The target is the SUMO-conjugating enzyme UBC9 from Ancylostoma.

Target sequence: MAGIAAGRLAEERKAWRKDHPFGFIAKPVKNPDGTLNLFNWECAIPGKKDTIWEGGLYKIRMLFKDDFPSTPPKCKFEPPLFHPNVYPSGTVCLSLLDENKDWKPSITIKQLLIGIQDLLNNPNPDDPAQAEAYQIFCQNR

Starting minibinder sequence: MKLEKEFKKVLKEIKKYTTPEEFKYVKKFYRKTMKYAKNKKQANSYLRTAIISFKYFLKFKKQ

Here is the predicted structure of the unmutated complex.
């Protein structure tokens, strides 16, 4: 069990509870014994104002590994969202979520959720994840 | 305006701008997504989301 990961996630939760962007939700789920599971977060992203996404609330799950923050969380829309950069599984394809690209240990959950909100209306044409012609780059991420 | 009526309108537009195989995939995606809904409130929420995302997909296909 990675005490560094749990400690960092506890700090992230404390920071989120103190100050977070309006309309966003991010909270760990509970274990069967009533304690928090800091490695599994239920989140929600509001659609950005003045975009086609406005008015929607898009549910997303963040799954952290025990080597976090060395590796990014896996972020999955639940249910899967039909979007060029979202796999059929619901998994988000984004360079900020790729340990080999733009992920850095200093990146916060707040920054990730804001980045995913921006992705909704600013898809990356080089990272398509839906439609048959666009899946190959983002497979198995 | 009713969500079902708007959804049917969006699907008709998608049919115009997609191949039969692509349209079949879009419909399959919608059916799979609706299976996640455990009650009518969730079903309406997911239908609203599908309308939004399919309208966005149309913008992508029309370019």
């Amino acid at each position: 069990m990675a005490g560094i990961a749990a400690g960092r996630l506890a700090e992230e939760r404390k920071a989120w509870r103190k100050d977070h962007p309006f309309g966003f939700i991010a909270k760990p789920v509970k274990n069967p014994d009533g304690t928090l599971n800091l490695f599994n977060w239920e989140c929600a992203i509001p659609g950005k104002k003045d975009t086609i996404w406005e008015g929607g609330l898009y549910k997303i799950r963040m799954l952290f590994k025990d080597d976090f923050p060395s590796t990014p969380p896996k972020c999955k829309f639940e249910p899967p969202l039909f979007h060029p950069n979202v796999y059929p599984s619901g998994t988000v394809c984004l360079s900020l979520l790729d340990e080999n690209k733009d992920w850095k240990p200093s990146i916060t959950i707040k920054q990730l959720l804001i980045g995913i909100q921006d992705l909704l209306n600013n898809p990356n044409p080089d990272d398509p994840a839906q439609a048959e012609a666009y899946q190959i780059f983002c497979q198995n991420r | 305006m009713k969500l079902e009526k708007e959804f049917k309108k969006v699907l008709k537009e998608i049919k115009k701008y997609t191949t039969p195989e692509e349209f079949k995939y879009v419909k399959k995606f919608y059916r799979k997504t609706m299976k996640y809904a455990k009650n009518k409130k969730q079903a309406n929420s997911y239908l609203r989301t599908a309308i939004i995302s399919f309208k966005y997909f149309l913008k992508f296909k029309k370019q």

All structures and binding outcomes described here are computed, and none has been measured.

## Step 1: T49I and Y56L

The first swaps are T49I and Y56L, both in binder helix 3, and predicted binding worsens greatly. I49 still meets target Y58. Binder Y56 lies against target I52, W53, H83, N121 and P123 and hydrogen-bonds to the L120 backbone, whereas leucine keeps only H83 and P123. Losing the broad ring is the likely cause, although T49I may contribute. The starting design is kept.

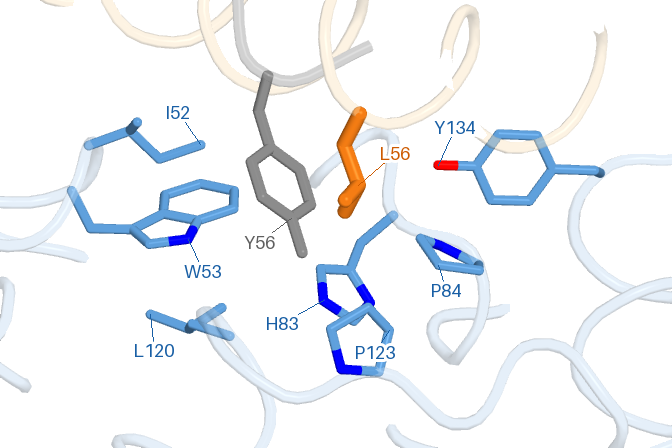
Y56L, with the old side chain in gray, the new one in orange, and target residues including I52, W53, H83 and P123 in blue. Here and below, any dashes link polar atoms that lie close in one sampled model; the text goes by what most predictions agree on, which may be fewer bonds.

## Step 2: S53P and F60R

For the S53P and F60R variant, the computed verdict is a severely impaired binder. Position 53 trades target F82 for F137, and position 60 loses a faint contact with target Y134. The binder shifts, and its Y56 loses target W53, H83 and the L120 hydrogen bond. Proline lacks a backbone amide hydrogen and may distort helix 3. Neither swap is retained.

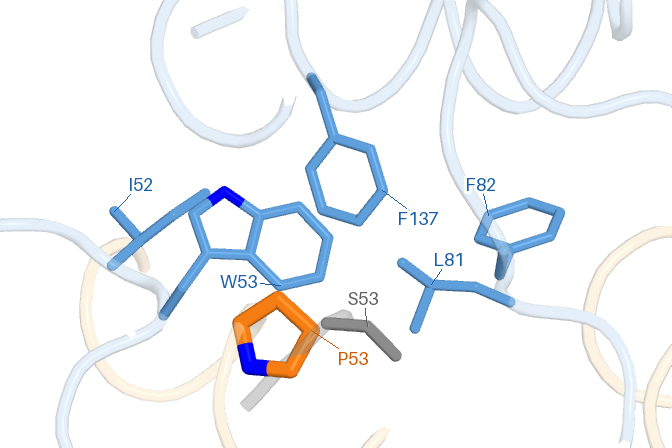
S53P beside target W53, F82 and F137.

## Step 3: F29H and Y56F

The F29H and Y56F variant is expected to bind more strongly than the starting design. In helix 2, H29 preserves the contacts with target P80, L81 and F82 while adding polar ring atoms. F56 keeps target I52, W53, N121 and P123 but loses H83 and the L120 hydrogen bond, so the hydroxyl appears dispensable. These contacts do not explain the gain or assign it to either swap. Both are carried forward.

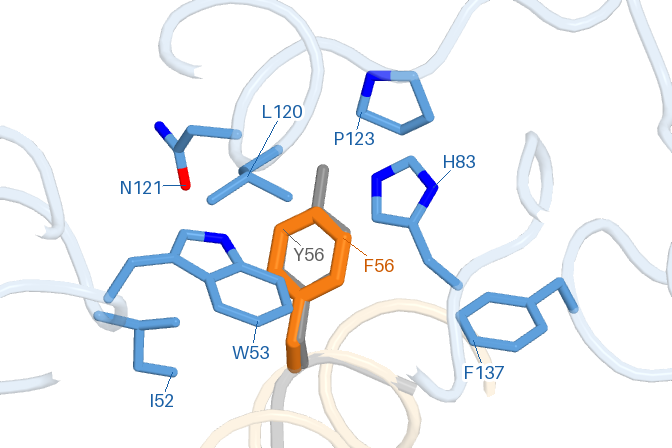
Y56F among target I52, W53, L120, N121 and P123.

## Step 4: Y25A

The predicted consequence of Y25A is weakened binding. From helix 2, the tyrosine reaches target F82 and I136, whereas alanine loses both and touches Q139 instead. A methyl group is probably too small to cover this hydrophobic patch, and Y25 stays.

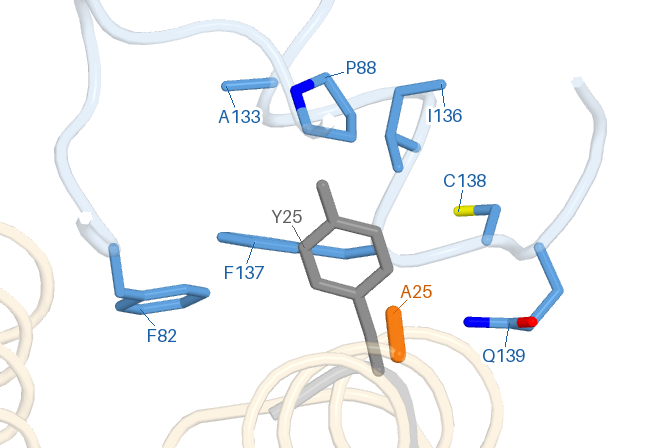
Y25A near target F82, I136 and Q139.

## Step 5: Y46H and F57Y

With Y46H and F57Y, both in helix 3, modelled binding worsens. H46 still touches target P79, while Y57 keeps target F82 and I136 but loses F137. The added hydroxyl may suit these nonpolar neighbors poorly, or the smaller histidine may cover the proline less well. Both swaps are dropped.

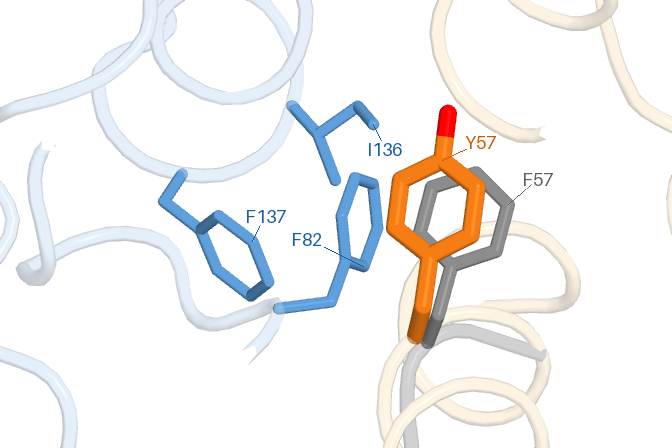
F57Y with target F82, I136 and F137.

## Step 6: Y46H and T49V

Pairing Y46H with T49V yields a binder predicted to be impaired. The two positions keep their respective target partners, P79 and Y58, and binder Y25 gains target A133, so the contacts offer no clear explanation. Y46H is common to this setback and the previous one, which casts suspicion on it, though it is never tested alone. The pair is discarded.

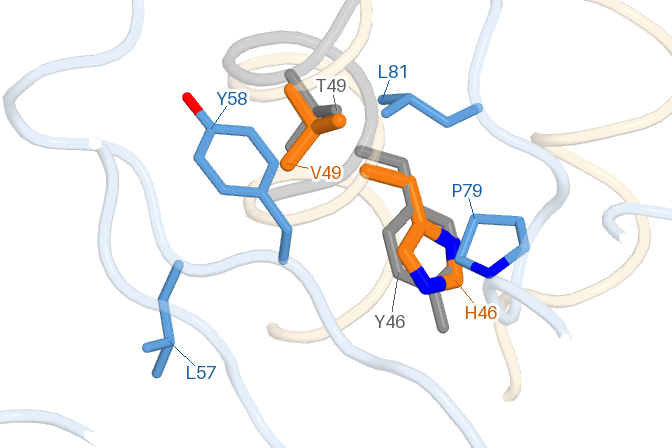
T49V and Y46H near target Y58 and P79.

## Step 7: T49V and I52T

The T49V and I52T variant is expected to bind on par with the best design so far. V49, similar in shape to threonine, stays against target Y58. Binder T52, also in helix 3, keeps target W53 and loses target I52, a contact that seems to matter little. The tolerance of valine here further implicates Y46H in step 6. Neither swap is adopted.

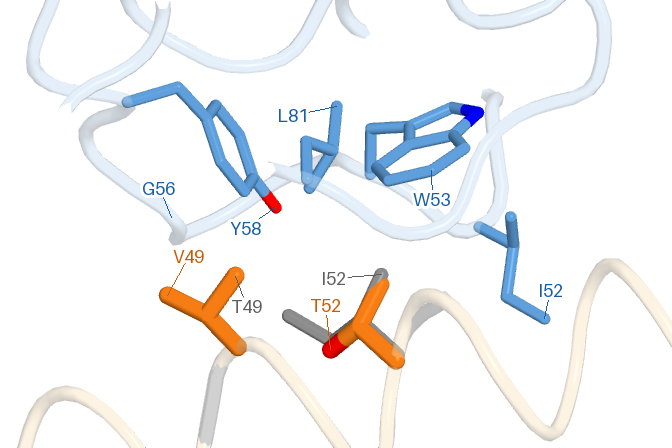
Binder swaps I52T and T49V with target I52, W53 and Y58.

## Step 8: E22M and F54I

The computed effect of E22M with F54I is weaker binding. M22, in helix 2, exchanges a glancing contact with target I136 for contacts with F82 and E132. In helix 3, I54 loses the hold that phenylalanine has on target F82. Binder K55 gains target I52, but binder K32 and S53 lose target P88 and W53, respectively. The new contacts apparently fail to offset the losses, and both swaps are dropped.

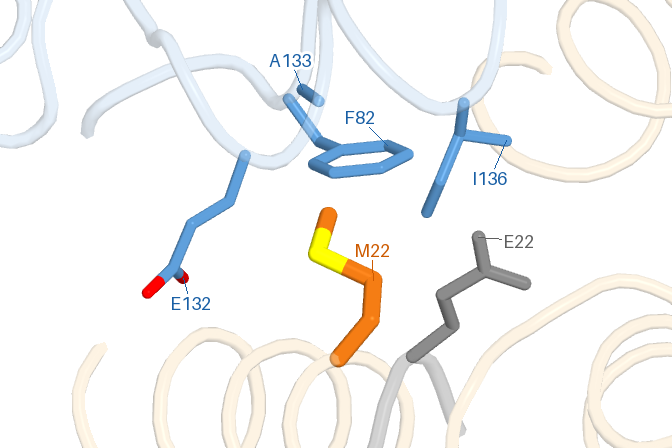
E22M beside target F82, E132 and I136.

## Step 9: E22D and K32N

Next come E22D and K32N in helix 2, and predicted binding holds. Position 22 stays peripheral, grazing target Q139 instead of I136. The shorter N32 gives up lysine's hydrogen bond to the target P88 backbone, which suggests that this bond contributes little. The design keeps E22 and K32.

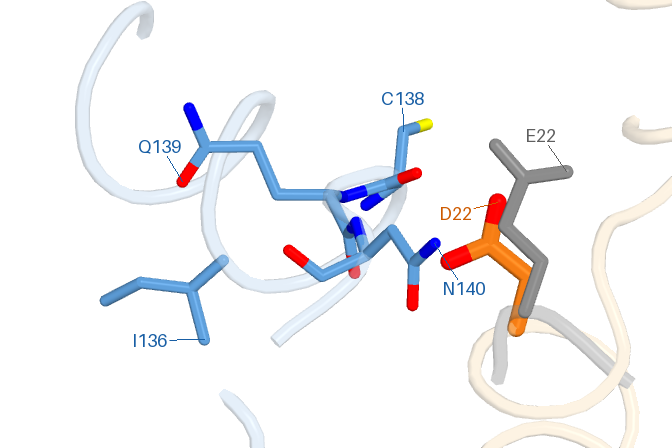
E22D near target I136 and Q139.

## Step 10: T33V

For T33V, the computed verdict is an improved binder. This helix 2 threonine touches target P79, while valine reaches both P79 and P80. Replacing a hydroxyl with a methyl changes the size very little and probably offers a better match to the nonpolar proline rings. T33V joins F29H and Y56F in the best design so far.

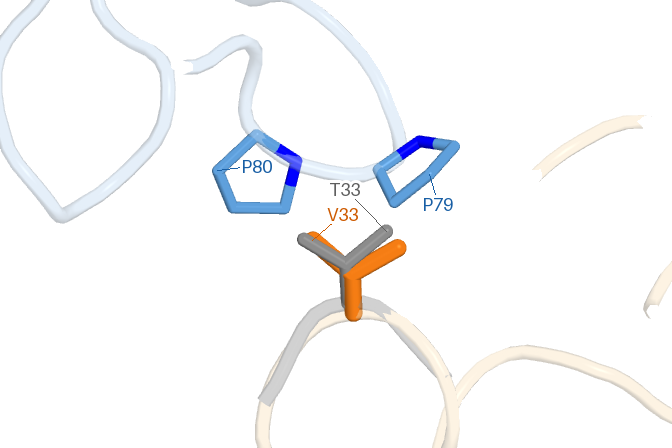
T33V with target P79 and P80.

## Step 11: Y36L

The Y36L variant is predicted to bind about as well as the best design so far. In helix 2, Y36 rests against target P79 and P80, which leucine only brushes. Close contact from this ring thus seems optional, perhaps because binder V33 covers the same prolines. The swap is not adopted.

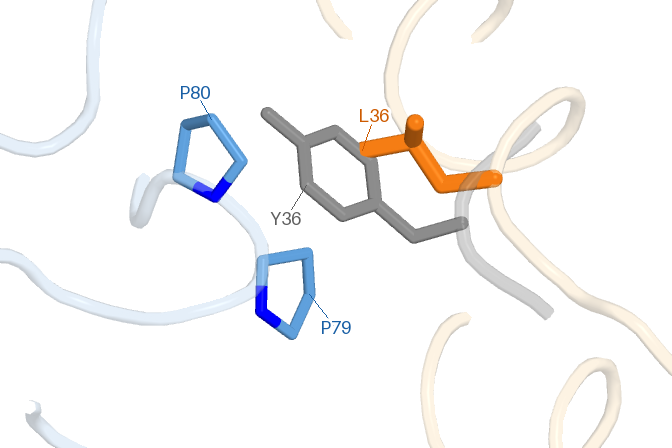
Y36L beside target P79 and P80.

## Step 12: K32N and F57W

The modelled consequence of K32N with F57W is greatly weakened binding. N32 again loses the hydrogen bond to target P88, and W57 retains target F82 and F137. Binder I52 gains target I52, but binder Y25 loses target I136, and H29 loses a hydrogen bond to the target P80 backbone that is present in the best design so far. Since K32N is tolerated in step 9, the bulky tryptophan is the likelier cause. Neither swap is kept.

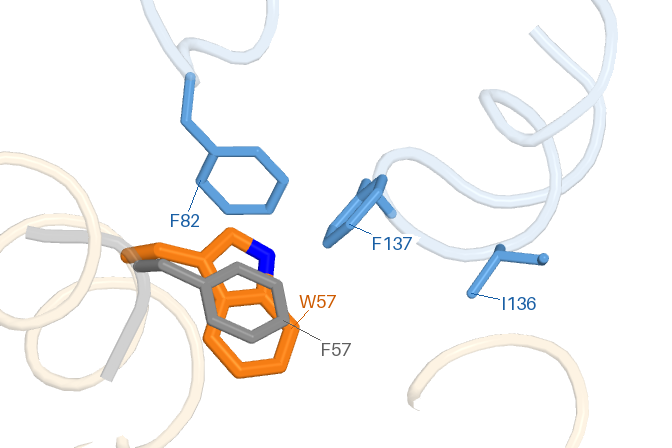
F57W among target F82, I136 and F137.

## Step 13: K9R

This step concerns K9R, with which predicted binding holds. Neither lysine nor arginine makes a lasting contact with the target from this helix 1 position, and the positive charge is conserved. K9 remains.

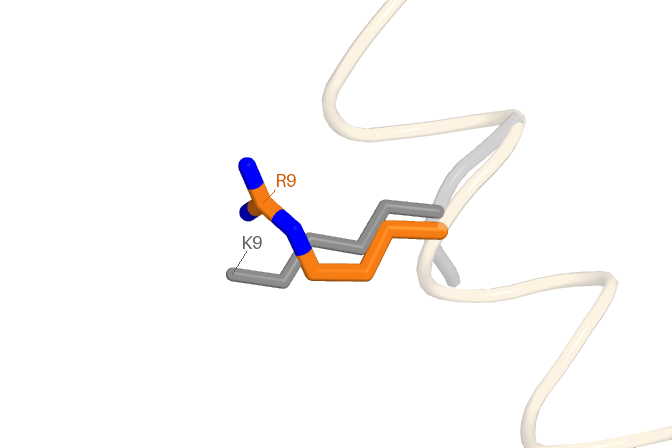
K9R, with no target residue near enough to be drawn.

## Step 14: F56L and K61R

Combining F56L and K61R in helix 3 gives a binder predicted to be impaired. L56 retains target P123 but loses I52, W53 and N121. R61 gives up lysine's hydrogen bond to the target Q139 backbone and only skims F137 and C138. Among other adjustments, binder S53 gains a hydrogen bond to the target F82 backbone, while H29 loses its bond to target P80. As in step 1, leucine seems a poor substitute for a ring at 56. Both swaps are discarded.

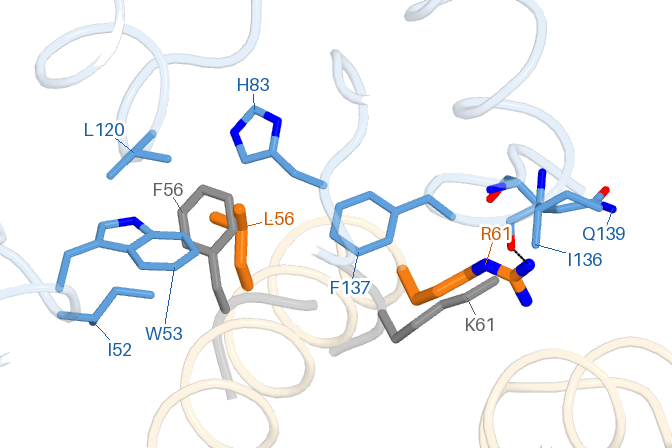
F56L and K61R with target I52, W53, F137 and Q139.

## Step 15: Y36V and F56M

The Y36V and F56M variant is expected to bind far more weakly than the best design so far. V36 loses target P80 and scarcely reaches P79, and binder Y25 loses target I136. M56 touches the same target residues as phenylalanine, but a flexible chain may fit them less snugly than a flat ring. Valine is also shorter and less favorable in a helix than the leucine tolerated at 36. Either swap could be responsible, and neither is kept.

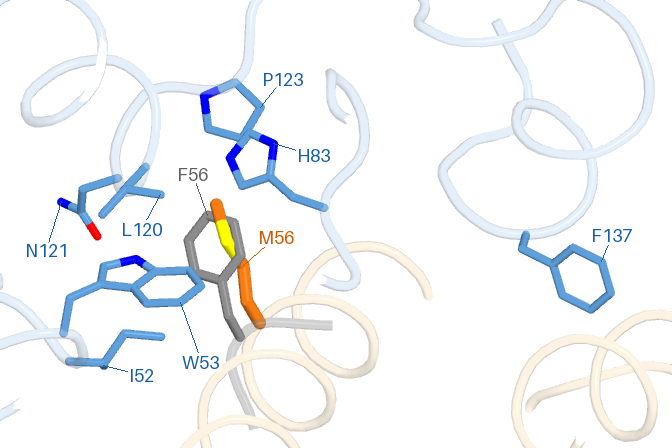
F56M among target I52, W53, N121 and P123.

## Step 16: F7L and H29F

The predicted result of F7L with H29F is weakened binding. Position 7, in helix 1, has no stable target contact before or after. F29 meets target P80, L81 and F82 as histidine does, but its ring cannot form the hydrogen bond to the P80 backbone. Together with step 3, this suggests a preference for histidine, although F7L could disturb the binder's own fold. F7 and H29 stay.

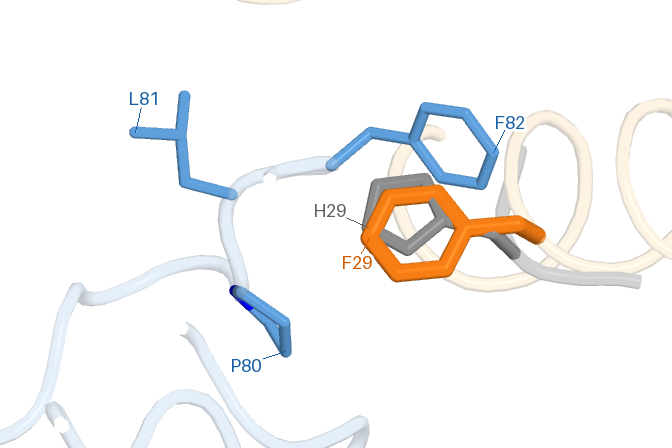
H29F beside target P80, L81 and F82.

## Step 17: Y25F and V33L

When Y25F and V33L are introduced together, computed binding worsens. F25 preserves the contacts with target F82 and I136. L33 keeps target P79 but loses P80, and the hydrogen bond from binder H29 to that proline also disappears. Leucine may be too long for a site that suits valine, though a role for the missing tyrosine hydroxyl cannot be excluded. Both swaps are dropped.

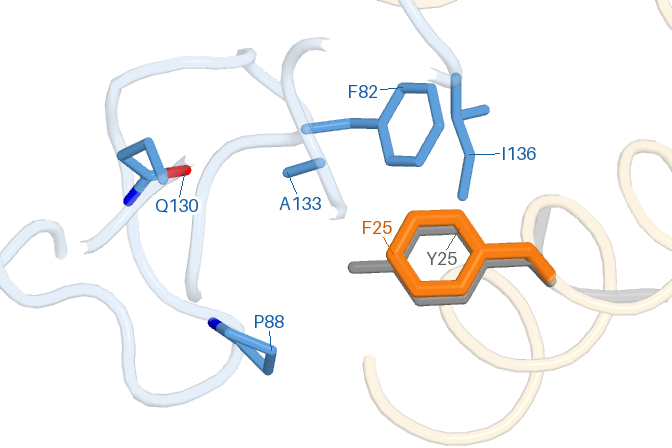
Y25F near target F82, A133 and I136.

## Step 18: F60Y

For F60Y, the predicted verdict is an equivalent binder. Near the end of helix 3, F60 now lies against target P123, F137 and C138, whereas tyrosine only grazes N121 and P123. Binder H29 also loses its hydrogen bond to target P80. Neither that bond nor the phenylalanine contacts therefore appear essential. The swap is not adopted.

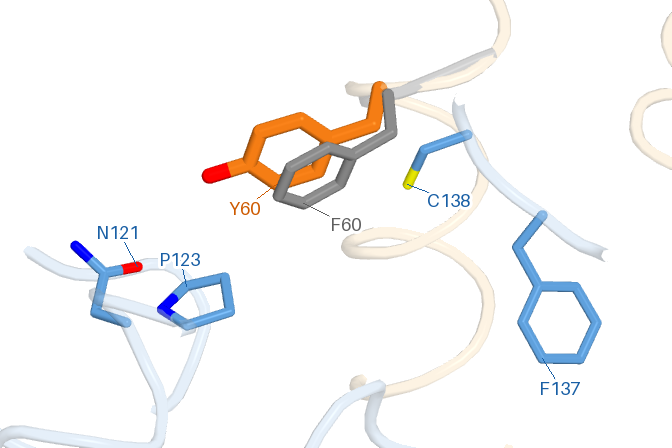
F60Y with target N121, P123, F137 and C138.

## Step 19: A50L and F60I

The A50L and F60I variant is expected to bind more strongly than the best design so far. I60 leaves target P123, F137 and C138 for P84, and binder E22 settles against target Q139. Position 50, also in helix 3, has no persistent target contact as either residue. Isoleucine may fit the proline well, and leucine may steady the binder's helices, but their contributions cannot be separated. Both swaps are kept.

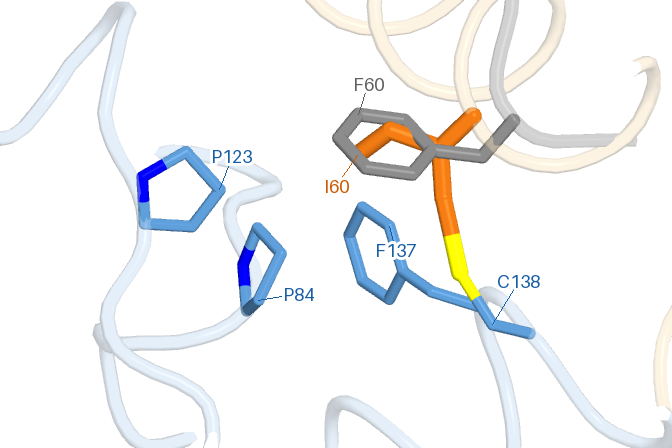
F60I among target P84, P123, F137 and C138.

## The final design

The best design overall carries F29H, T33V, A50L, Y56F and F60I. It is predicted to bind far better than the starting design, and its interface is modelled with confidence.

Final sequence: MKLEKEFKKVLKEIKKYTTPEEFKYVKKHYRKVMKYAKNKKQANSYLRTLIISFKFFLKIKKQ

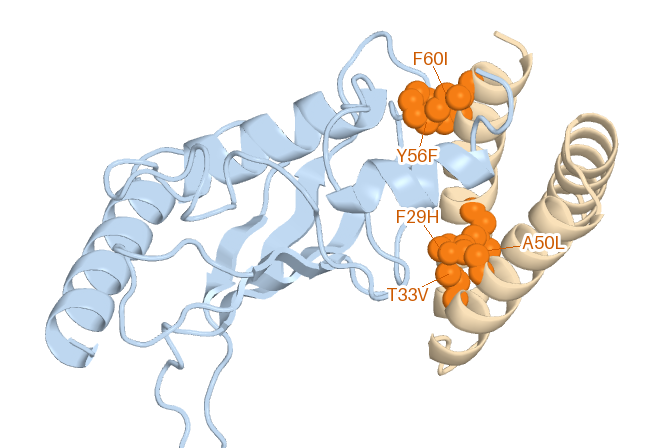
The final complex, with the target in pale blue, the binder in pale orange, and side chains that differ from the start as orange spheres.

## What the target favors

The predictions favor a largely hydrophobic face formed by binder helices 2 and 3. At its center, binder Y25, V26, H29, S53, F54 and F57 surround target F82. Aromatic side chains appear preferred at 25, 54 and 57, though only Y25A tests this in isolation. Position 57 seems to call for phenylalanine in particular, since variants with tyrosine or tryptophan fare worse.

Around target P79 and P80, the clearest preference is for a compact, nonpolar valine at binder position 33. Paired swaps also point to tyrosine at 46 and to histidine at 29, where it offers both a ring and a hydrogen bond donor. The target patch formed by I52, W53, N121 and P123 favors an aromatic ring at binder position 56, with no apparent need for a hydroxyl. Isoleucine at 60, next to target P84, is favored in combination with leucine at 50.

Binder positions 9, 22, 32, 36, 49 and 52 each tolerate at least one substitution with little predicted change. Although much of the evidence comes from paired swaps, the predictions argue against proline at 53, leucine at 33, histidine at 46, a larger or more polar ring at 57, and aliphatic replacements for the rings at 25, 54 and 56.